Interviewer: The target is an Ig-like C2-type domain of human immunoglobulin superfamily member 10: PTFRNPFNEKIVAQLGKSTALNCSVDGNPPPEIIWILPNGTRFSNGPQSYQYLIASNGSFIISKTTREDAGKYRCAARNKVGYIEKLVILE

The starting antibody Fv, with its heavy chain (HC) and light chain (LC) each numbered sequentially, is: VH: EVQLVESGGGLVQPGGSLRLSCAASGFSISSYYMHWVRQAPGKGLEWVAYIFLQSGSIYYADSVKGRFTISADTSKNTAYLQMNSLRAEDTAVYYCARDDAGGDGFSWSMPYWGQGTLVTVSS VL: DIQMTQSPSSLSASVGDRVTITCRASQSINNYLAWYQQKPGKAPKLLIYSADKLQSGVPSRFSGSRSGTDFTLTISSLQPEDFATYYCQQHYTDSYTFGQGTKVEIK

A model of the two together, with the target as the first chain:
């Protein structure tokens, strides 16, 4: 897999607003996207969407952004042929 | 063939320092999470730290934060654990391990381990 | 940090017995759990990854399962070479916490 958007991208969010962190990835087979939150938690979509969601294009969506959401996020992309990971900073 | 070889263990006094090395072959350490895991004599496994060079991620167990530093030298394909301010409770066999995030397991579990190197912290 | 609580701490069983070891996570960890076997004087050996997937080269008598935050390692028919200590490990967070271990002794 390869990333389409820049490494170390910085995103400035507004409190209480929806925020999108980008992770556009090319790959065959199409890779699975896993987001790693600033607290180290490995988030992937489950059967429900609460505060967080991974969109179909791989973006990490925070529905109502708080100060606690700020930090260093990592987007991991994997398939049977490779694994890549990049940093996305939310301010 | 994936191989991990730890070295640098030995006897050291409390308050002292020691640097452990994990020489890797058969893969590039820049592509995988590299871990240190320790085991005190007669005790269970304790995860210590990891480094992932691709994203620049480093994380430590609370028991070693501020005293231990994990690093890597890609030109030597070697990971290091610098241990400072050593205490008796740091006495353990130290293993390095490679996780499998990009491997056959598709997970952050650890199928590859070194043989371990013994660190003894004693007067 | 996520605490991983294994039970029992030790057990004794006969060759051929079905052995079950349980690991409970202090919070949800999805399926990000691995099981390891360690024999005295040796490095740990990965048995199960992703809670229920068998690592290559591991005998099929080993299996893993998950129910919520409870994880189980099962040995369907204990063999003499299965004398060892077994550890679970979560990799849901960056702290990679191990359980305290379960020693299996064969009578």
């Amino acid at each position: 897999p390869t990333f389409r958007n820049p490494f170390n991208e910085k995103i400035v969010a507004q409190l209480g607003k929806s925020t999108a962190l980008n992770c556009s990835v090319d790959g065959n087979p199409p890779p699975e996207i896993i987001w790693i939150l600033p607290n180290g938690t490995r988030f992937s979509n489950g059967p429900q969407s609460y505060q967080y969601l991974i969109a179909s294009n791989g973006s990490f969506i925070i529905s109502k952004t708080t100060r606690e959401d700020a930090g260093k996020y990592r987007c991991a992309a994997r398939n049977k042929v490779g694994y890549i990971e990049k940093l996305v900073i939310l301010e | 063939e994936v191989q991990l070889v730890e070295s640098g263990g030995g006897l050291v006094q409390p308050g002292g320092s020691l640097r452990l090395s994990c020489a890797a072959s058969g893969f590039s350490i820049s592509s995988y999470y590299m871990h240190w895991v320790r085991q005190a004599p007669g005790k269970g496994l304790e995860w210590v730290a990891y480094i992932f060079l691709q994203s620049g991620s480093i994380y430590y167990a609370d028991s070693v934060k501020g005293r231990f530093t994990i690093s890597a030298d890609t030109s030597k394909n070697t990971a290091y654990l610098q241990m400072n301010s050593l205490r008796a409770e740091d006495t353990a066999v130290y293993y390095c391990a490679r996780d499998d995030a990009g491997g056959d397991g598709f997970s952050w579990s650890m199928p590859y381990w070194g043989q371990g190197t013994l660190v003894t912290v004693s007067s | 940090d996520i605490q991983m609580t294994q039970s029992p701490s030790s057990l004794s069983a006969s060759v051929g017995d079905r052995v079950t070891i349980t690991c409970r996570a202090s919070q949800s960890i999805n399926n990000y759990l691995a099981w390891y076997q360690q024999k005295p004087g040796k490095a740990p050996k990965l048995l199960i990854y992703s809670a229920d997937k068998l690592q290559s080269g591991v005998p099929s008598r080993f299996s893993g399962s998950r129910s919520g935050t409870d994880f189980t390692l099962t040995i369907s028919s204990l063999q003499p070479e299965d004398f060892a200590t077994y550890y679970c490990q979560q990799h849901y967070t960056d702290s990679y916490t191990f359980g305290q271990g379960t020693k299996v002794e064969i009578k």

Designer: Every structure and binding outcome here comes from computation, not experiment.

Interviewer: With LC Thr93Gly, does the binder become less sticky toward the target?

Designer: Yes, it is predicted to be far less sticky. This CDR-L3 threonine hydrogen-bonds through its backbone to target Arg42, and with glycine no reliable pose emerges. Glycine could make the same bond, so added loop flexibility may be the problem. The starting sequence remains the working design.

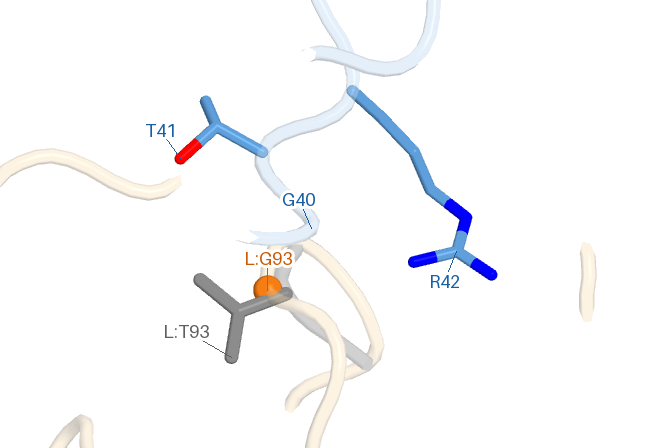
LC Thr93Gly overlaid on the earlier pose, with the old residue gray, the new one orange, and target Gly40, Thr41 and Arg42 blue. Throughout, dashed lines are the polar contacts of just the one model drawn; only those that persist from model to model count as bonds in the text.

Interviewer: Does the HC Gly105Ser mutant lose or gain affinity relative to the working design?

Designer: It gains predicted affinity and becomes the working design. The CDR-H3 glycine has no consistent contact, and serine only grazes target Arg78. HC Phe106 gains contact with target Ile33, while LC Thr93 loses its bond to target Arg42. Serine may help indirectly, by shaping its loop.

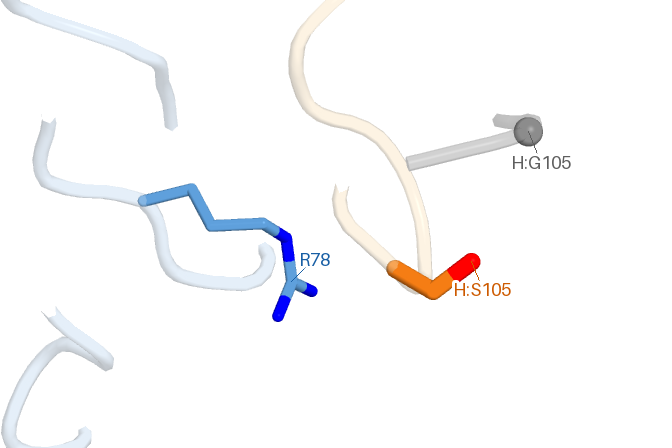
HC Gly105Ser near target Arg78, with the old binder overlaid on the new pose.

Interviewer: Does LC Asp94Asn make this a better binder?

Designer: No, a worse one in the prediction. This CDR-L3 aspartate forms salt bridges with target Arg42 and Arg74, and a backbone hydrogen bond with target Gly40. With asparagine the pose changes, placing it against target Arg78 and Asn79. The negative charge probably anchors the original arrangement, and aspartate stays.

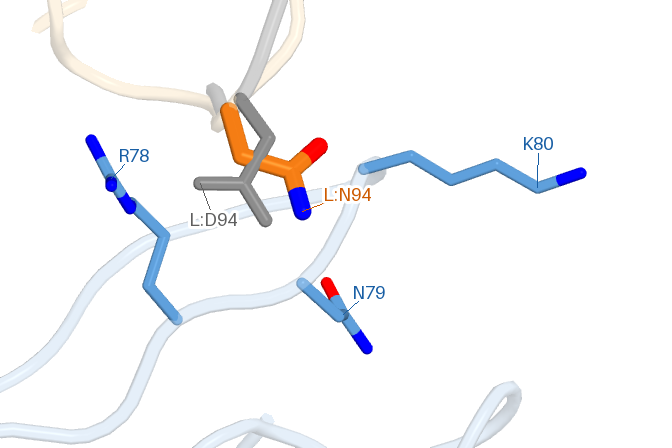
LC Asp94Asn near target Arg78, Asn79 and Lys80, with the old binder overlaid on the new pose.

Interviewer: Is the binder less sticky with LC Tyr32Met?

Designer: No, it is modelled as about equally sticky. Either side chain at this CDR-L1 position rests against target Arg42, so a ring seems unnecessary. LC Thr93 regains its backbone bond to that arginine without a clear benefit, and tyrosine stays.

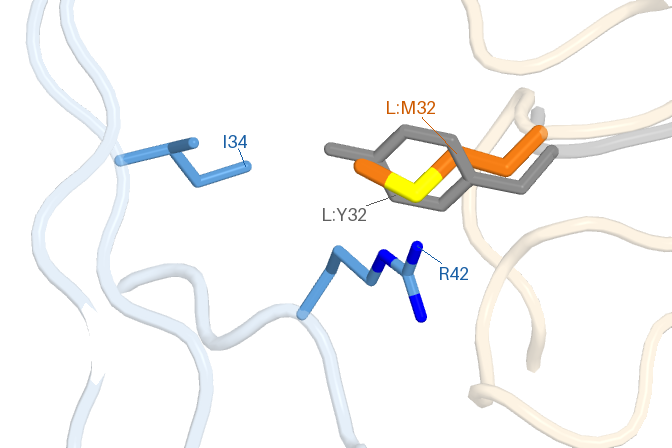
LC Tyr32Met with target Ile34 and Arg42.

Interviewer: Does LC Tyr96Trp lose or gain affinity?

Designer: Neither, as computed. In CDR-L3, tyrosine hydrogen-bonds to target Arg42, whereas tryptophan lies against it. The exchange appears roughly even, so the working design is unchanged.

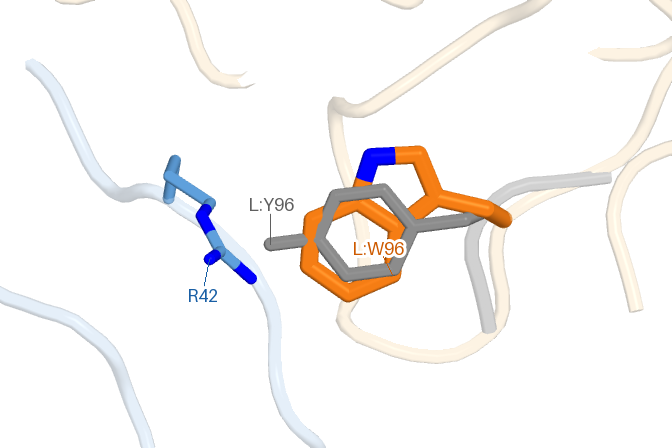
LC Tyr96Trp with target Arg42.

Interviewer: Does LC Asp94Phe improve the binder?

Designer: No, it is predicted to be far worse and is dropped. No dependable pose is found. Phenylalanine cannot replace aspartate's salt bridges to target Arg42 and Arg74. Asparagine also lacks the charge but costs less, which suggests that a bulky, nonpolar ring is a further burden in this polar spot.

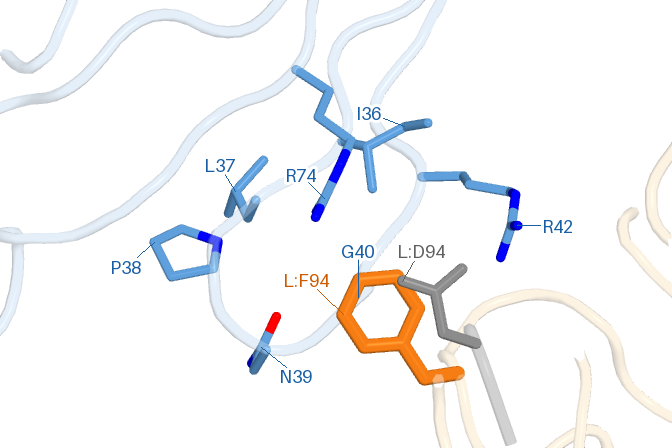
LC Asp94Phe with target residues including Gly40, Arg42 and Arg74.

Interviewer: With HC Trp108Phe, does the binder become less sticky?

Designer: No, predicted stickiness is about the same. The CDR-H3 tryptophan contacts target Arg42, and phenylalanine contacts target Ile34 and Tyr83 as well. Meanwhile, HC Ser57 loses its hydrogen bond to target Arg74. The smaller ring seems adequate, but it is not carried forward.

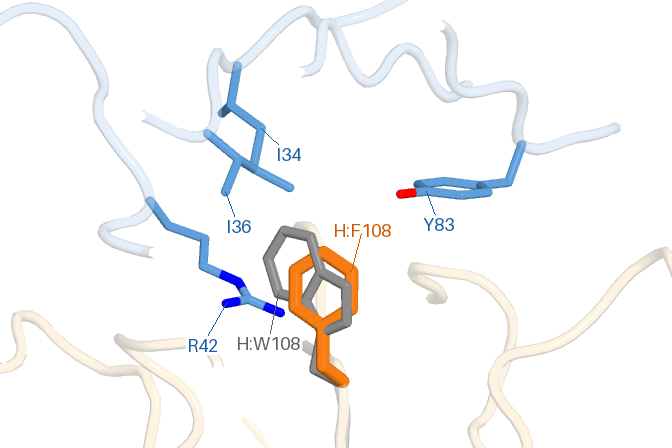
HC Trp108Phe with target Ile34, Ile36, Arg42 and Tyr83.

Interviewer: Does the HC Phe106Val mutant lose or gain affinity?

Designer: Neither, in the model. This CDR-H3 phenylalanine covers target Glu32 to Ile34, Ala76 to Arg78, and Tyr83. Valine keeps only Arg78, adding a backbone hydrogen bond to it. HC Trp108 and LC His91 gain contacts, while HC Ser57 and Gly103 lose bonds. The contacts don't fully explain why losing so much packing is tolerated. Phenylalanine stays.

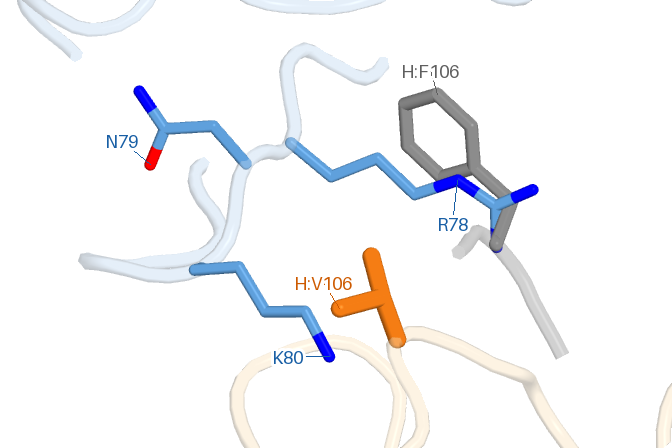
HC Phe106Val near target Arg78, Asn79 and Lys80, with the old binder overlaid on the new pose.

Interviewer: Does HC Tyr33Phe make a better binder?

Designer: No, it is predicted to be little different, and tyrosine stays. Removing this CDR-H1 hydroxyl removes hydrogen bonds to target Arg74 and Glu85, but the ring still meets target Tyr83. Target Arg74 also trades a bond with HC Ser57 for one with HC Tyr59. The ring probably matters more than its hydroxyl.

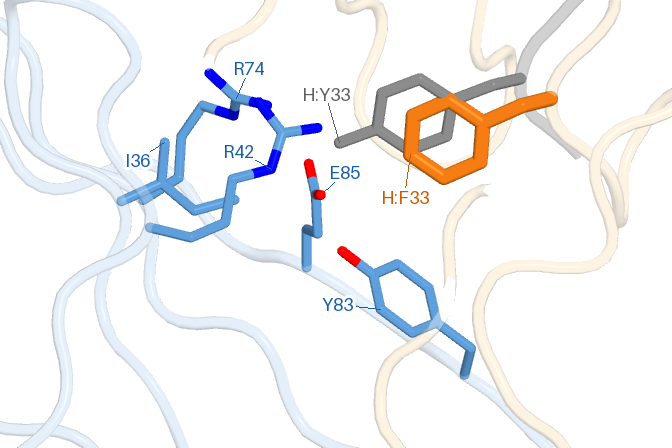
HC Tyr33Phe with target residues including Arg74, Tyr83 and Glu85.

Interviewer: Does LC Tyr96Phe leave the binder less sticky?

Designer: No, it is modelled as stickier, and the mutation joins the working design. A hydrogen bond to target Arg42 gives way to packing against it, and HC Tyr33 gains packing with target Glu85. An aromatic face can suit arginine's flat, positive end. Tryptophan makes the same exchange without a gain, so the smaller ring may fit better.

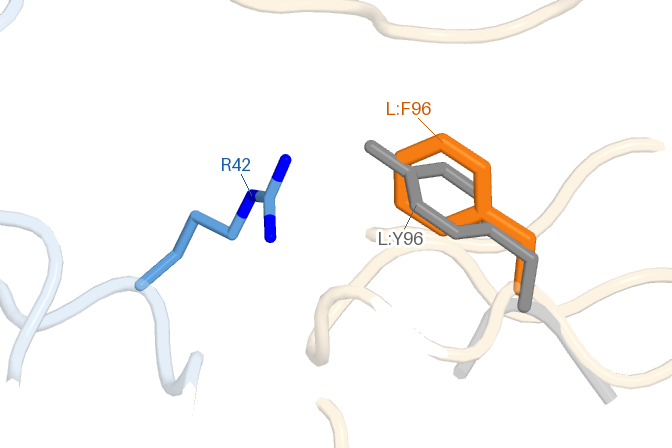
LC Tyr96Phe with target Arg42.

Interviewer: Is affinity lost or gained with LC Tyr92Trp?

Designer: Predicted affinity falls, so tyrosine stays. Both residues at this CDR-L3 position touch target Thr41 and share a backbone hydrogen bond with target Arg42. Tryptophan also leans on that arginine, but LC Phe96 loses its contact there, and HC Ser57 loses its bond to target Arg74. The larger ring may disturb its neighbours.

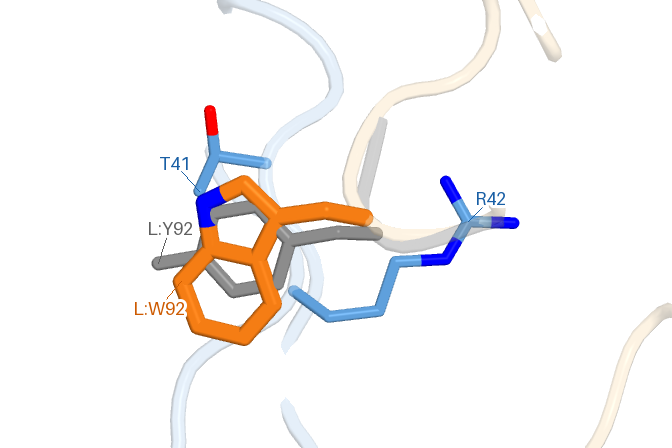
LC Tyr92Trp with target Thr41 and Arg42.

Interviewer: Does HC Tyr33Gly make this a better binder?

Designer: No, a far worse one as computed, and it is dropped. No convincing pose remains. Glycine has no side chain to hydrogen-bond with target Arg74 and Glu85 or to cover target Tyr83 and Glu85. Since phenylalanine is tolerated, the missing ring is the likelier cause.

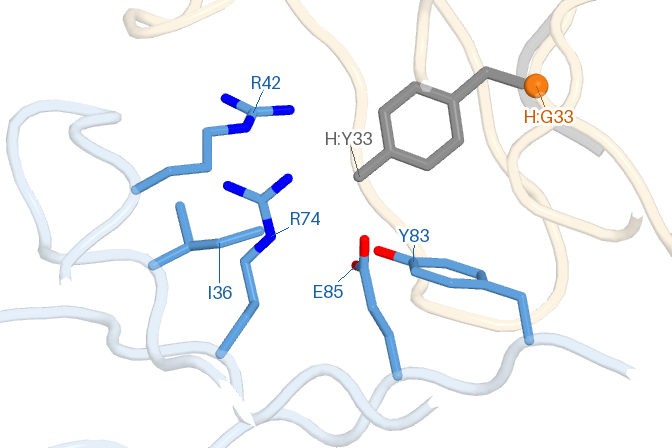
HC Tyr33Gly overlaid on the earlier pose, with target residues including Arg74, Tyr83 and Glu85.

Interviewer: With LC His91Asp, is the binder less sticky?

Designer: No, it is predicted to be stickier and becomes the working design. Histidine and aspartate alike only brush target Arg42 from CDR-L3, though LC Tyr92 now settles against that arginine. No salt bridge from the new aspartate appears, so longer-range attraction or a small loop adjustment may be responsible.

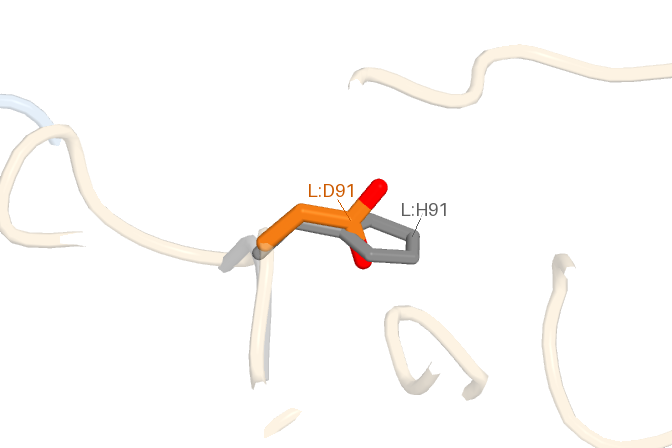
LC His91Asp, with no target residue close enough to be drawn.

Interviewer: Does the HC Phe106His mutant lose or gain affinity?

Designer: It loses modelled affinity and is set aside. Phenylalanine's broad packing shrinks to contact with target Arg78 and hydrogen bonds with target Arg78 and Asn79. HC Gly103 loses backbone bonds to target Asn79 and Lys80, and LC Tyr92 loses packing with target Arg42. Valine gives up similar coverage harmlessly in an earlier working design, so histidine's polarity or these indirect losses may matter more.

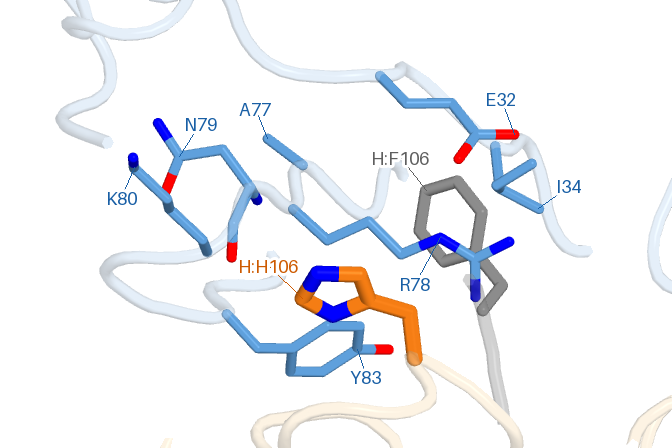
HC Phe106His with target residues including Ile34, Arg78, Asn79 and Tyr83.

Interviewer: Does LC Tyr32Asn improve the binder?

Designer: No, predicted binding is worse, and tyrosine stays. Tyrosine rests on target Arg42, whereas asparagine holds no lasting contact. HC Gly103 also loses its bonds to target Arg78, Asn79 and Lys80, although HC Ala101 and Phe106 gain contacts. Given that methionine is tolerated, asparagine is probably too short or too polar.

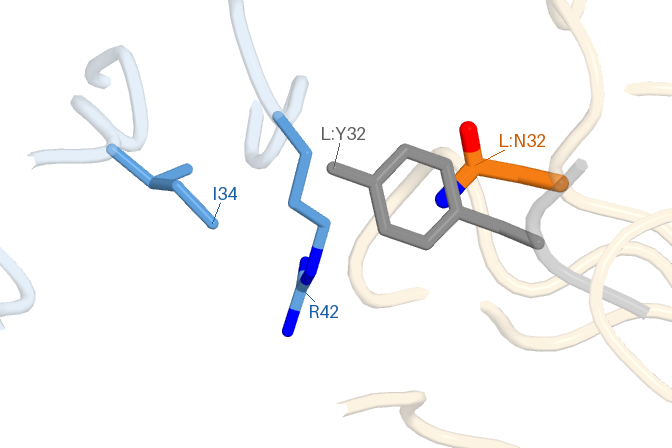
LC Tyr32Asn with target Ile34 and Arg42.

Interviewer: Does the binder become less sticky with HC Tyr33Arg?

Designer: Yes, far less sticky in the prediction, so the mutation is dropped. Arginine forms a salt bridge with target Glu85 and a hydrogen bond to target Tyr83, but gives up tyrosine's packing and brings positive charge close to target Arg74. Repulsion and the lost ring probably outweigh the new bonds.

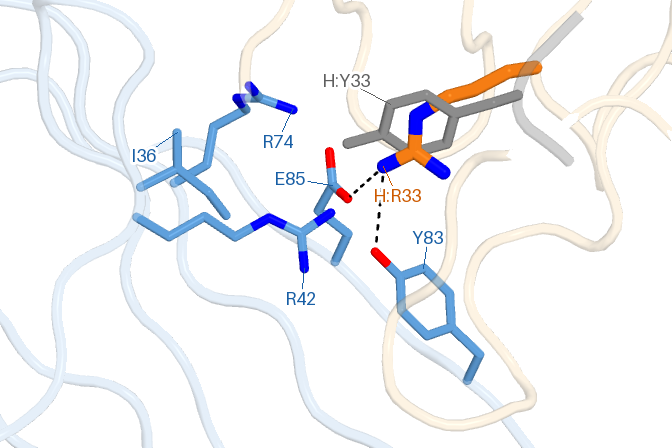
HC Tyr33Arg with target residues including Arg74, Tyr83 and Glu85.

Interviewer: Which design is best overall?

Designer: The one combining HC Gly105Ser, LC Tyr96Phe and LC His91Asp. It is predicted to bind far better than the start, with moderate confidence in the modelled interface.

Its sequence is: VH: EVQLVESGGGLVQPGGSLRLSCAASGFSISSYYMHWVRQAPGKGLEWVAYIFLQSGSIYYADSVKGRFTISADTSKNTAYLQMNSLRAEDTAVYYCARDDAGGDSFSWSMPYWGQGTLVTVSS VL: DIQMTQSPSSLSASVGDRVTITCRASQSINNYLAWYQQKPGKAPKLLIYSADKLQSGVPSRFSGSRSGTDFTLTISSLQPEDFATYYCQQDYTDSFTFGQGTKVEIK

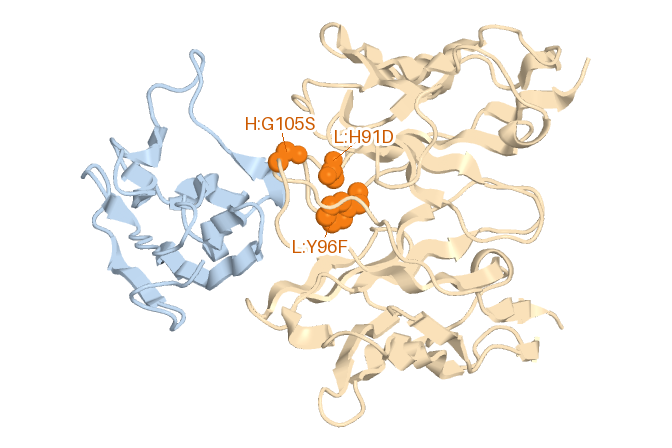
The whole final complex, with the target pale blue, the binder pale orange, and side chains that differ from the start as orange spheres.

Interviewer: What does this target want from a binder?

Designer: The predictions favor surrounding target Arg42 with negative charge and packing surfaces. LC Asp94 bridges it and target Arg74, with LC Asp91 helping nearby. Around it, phenylalanine does best at LC 96, tyrosine beats tryptophan at LC 92, LC 32 accepts tyrosine or methionine, and HC 108 accepts tryptophan or phenylalanine.

They also favor an aromatic ring at HC 33 against target Tyr83. Near target Arg78, they favor serine over glycine at HC 105 and a nonpolar side chain at HC 106.

The largest predicted losses come from glycine at LC 93 or HC 33, phenylalanine at LC 94, and arginine at HC 33 beside target Arg74. Asparagine at LC 94 or LC 32 and histidine at HC 106 are also disfavored.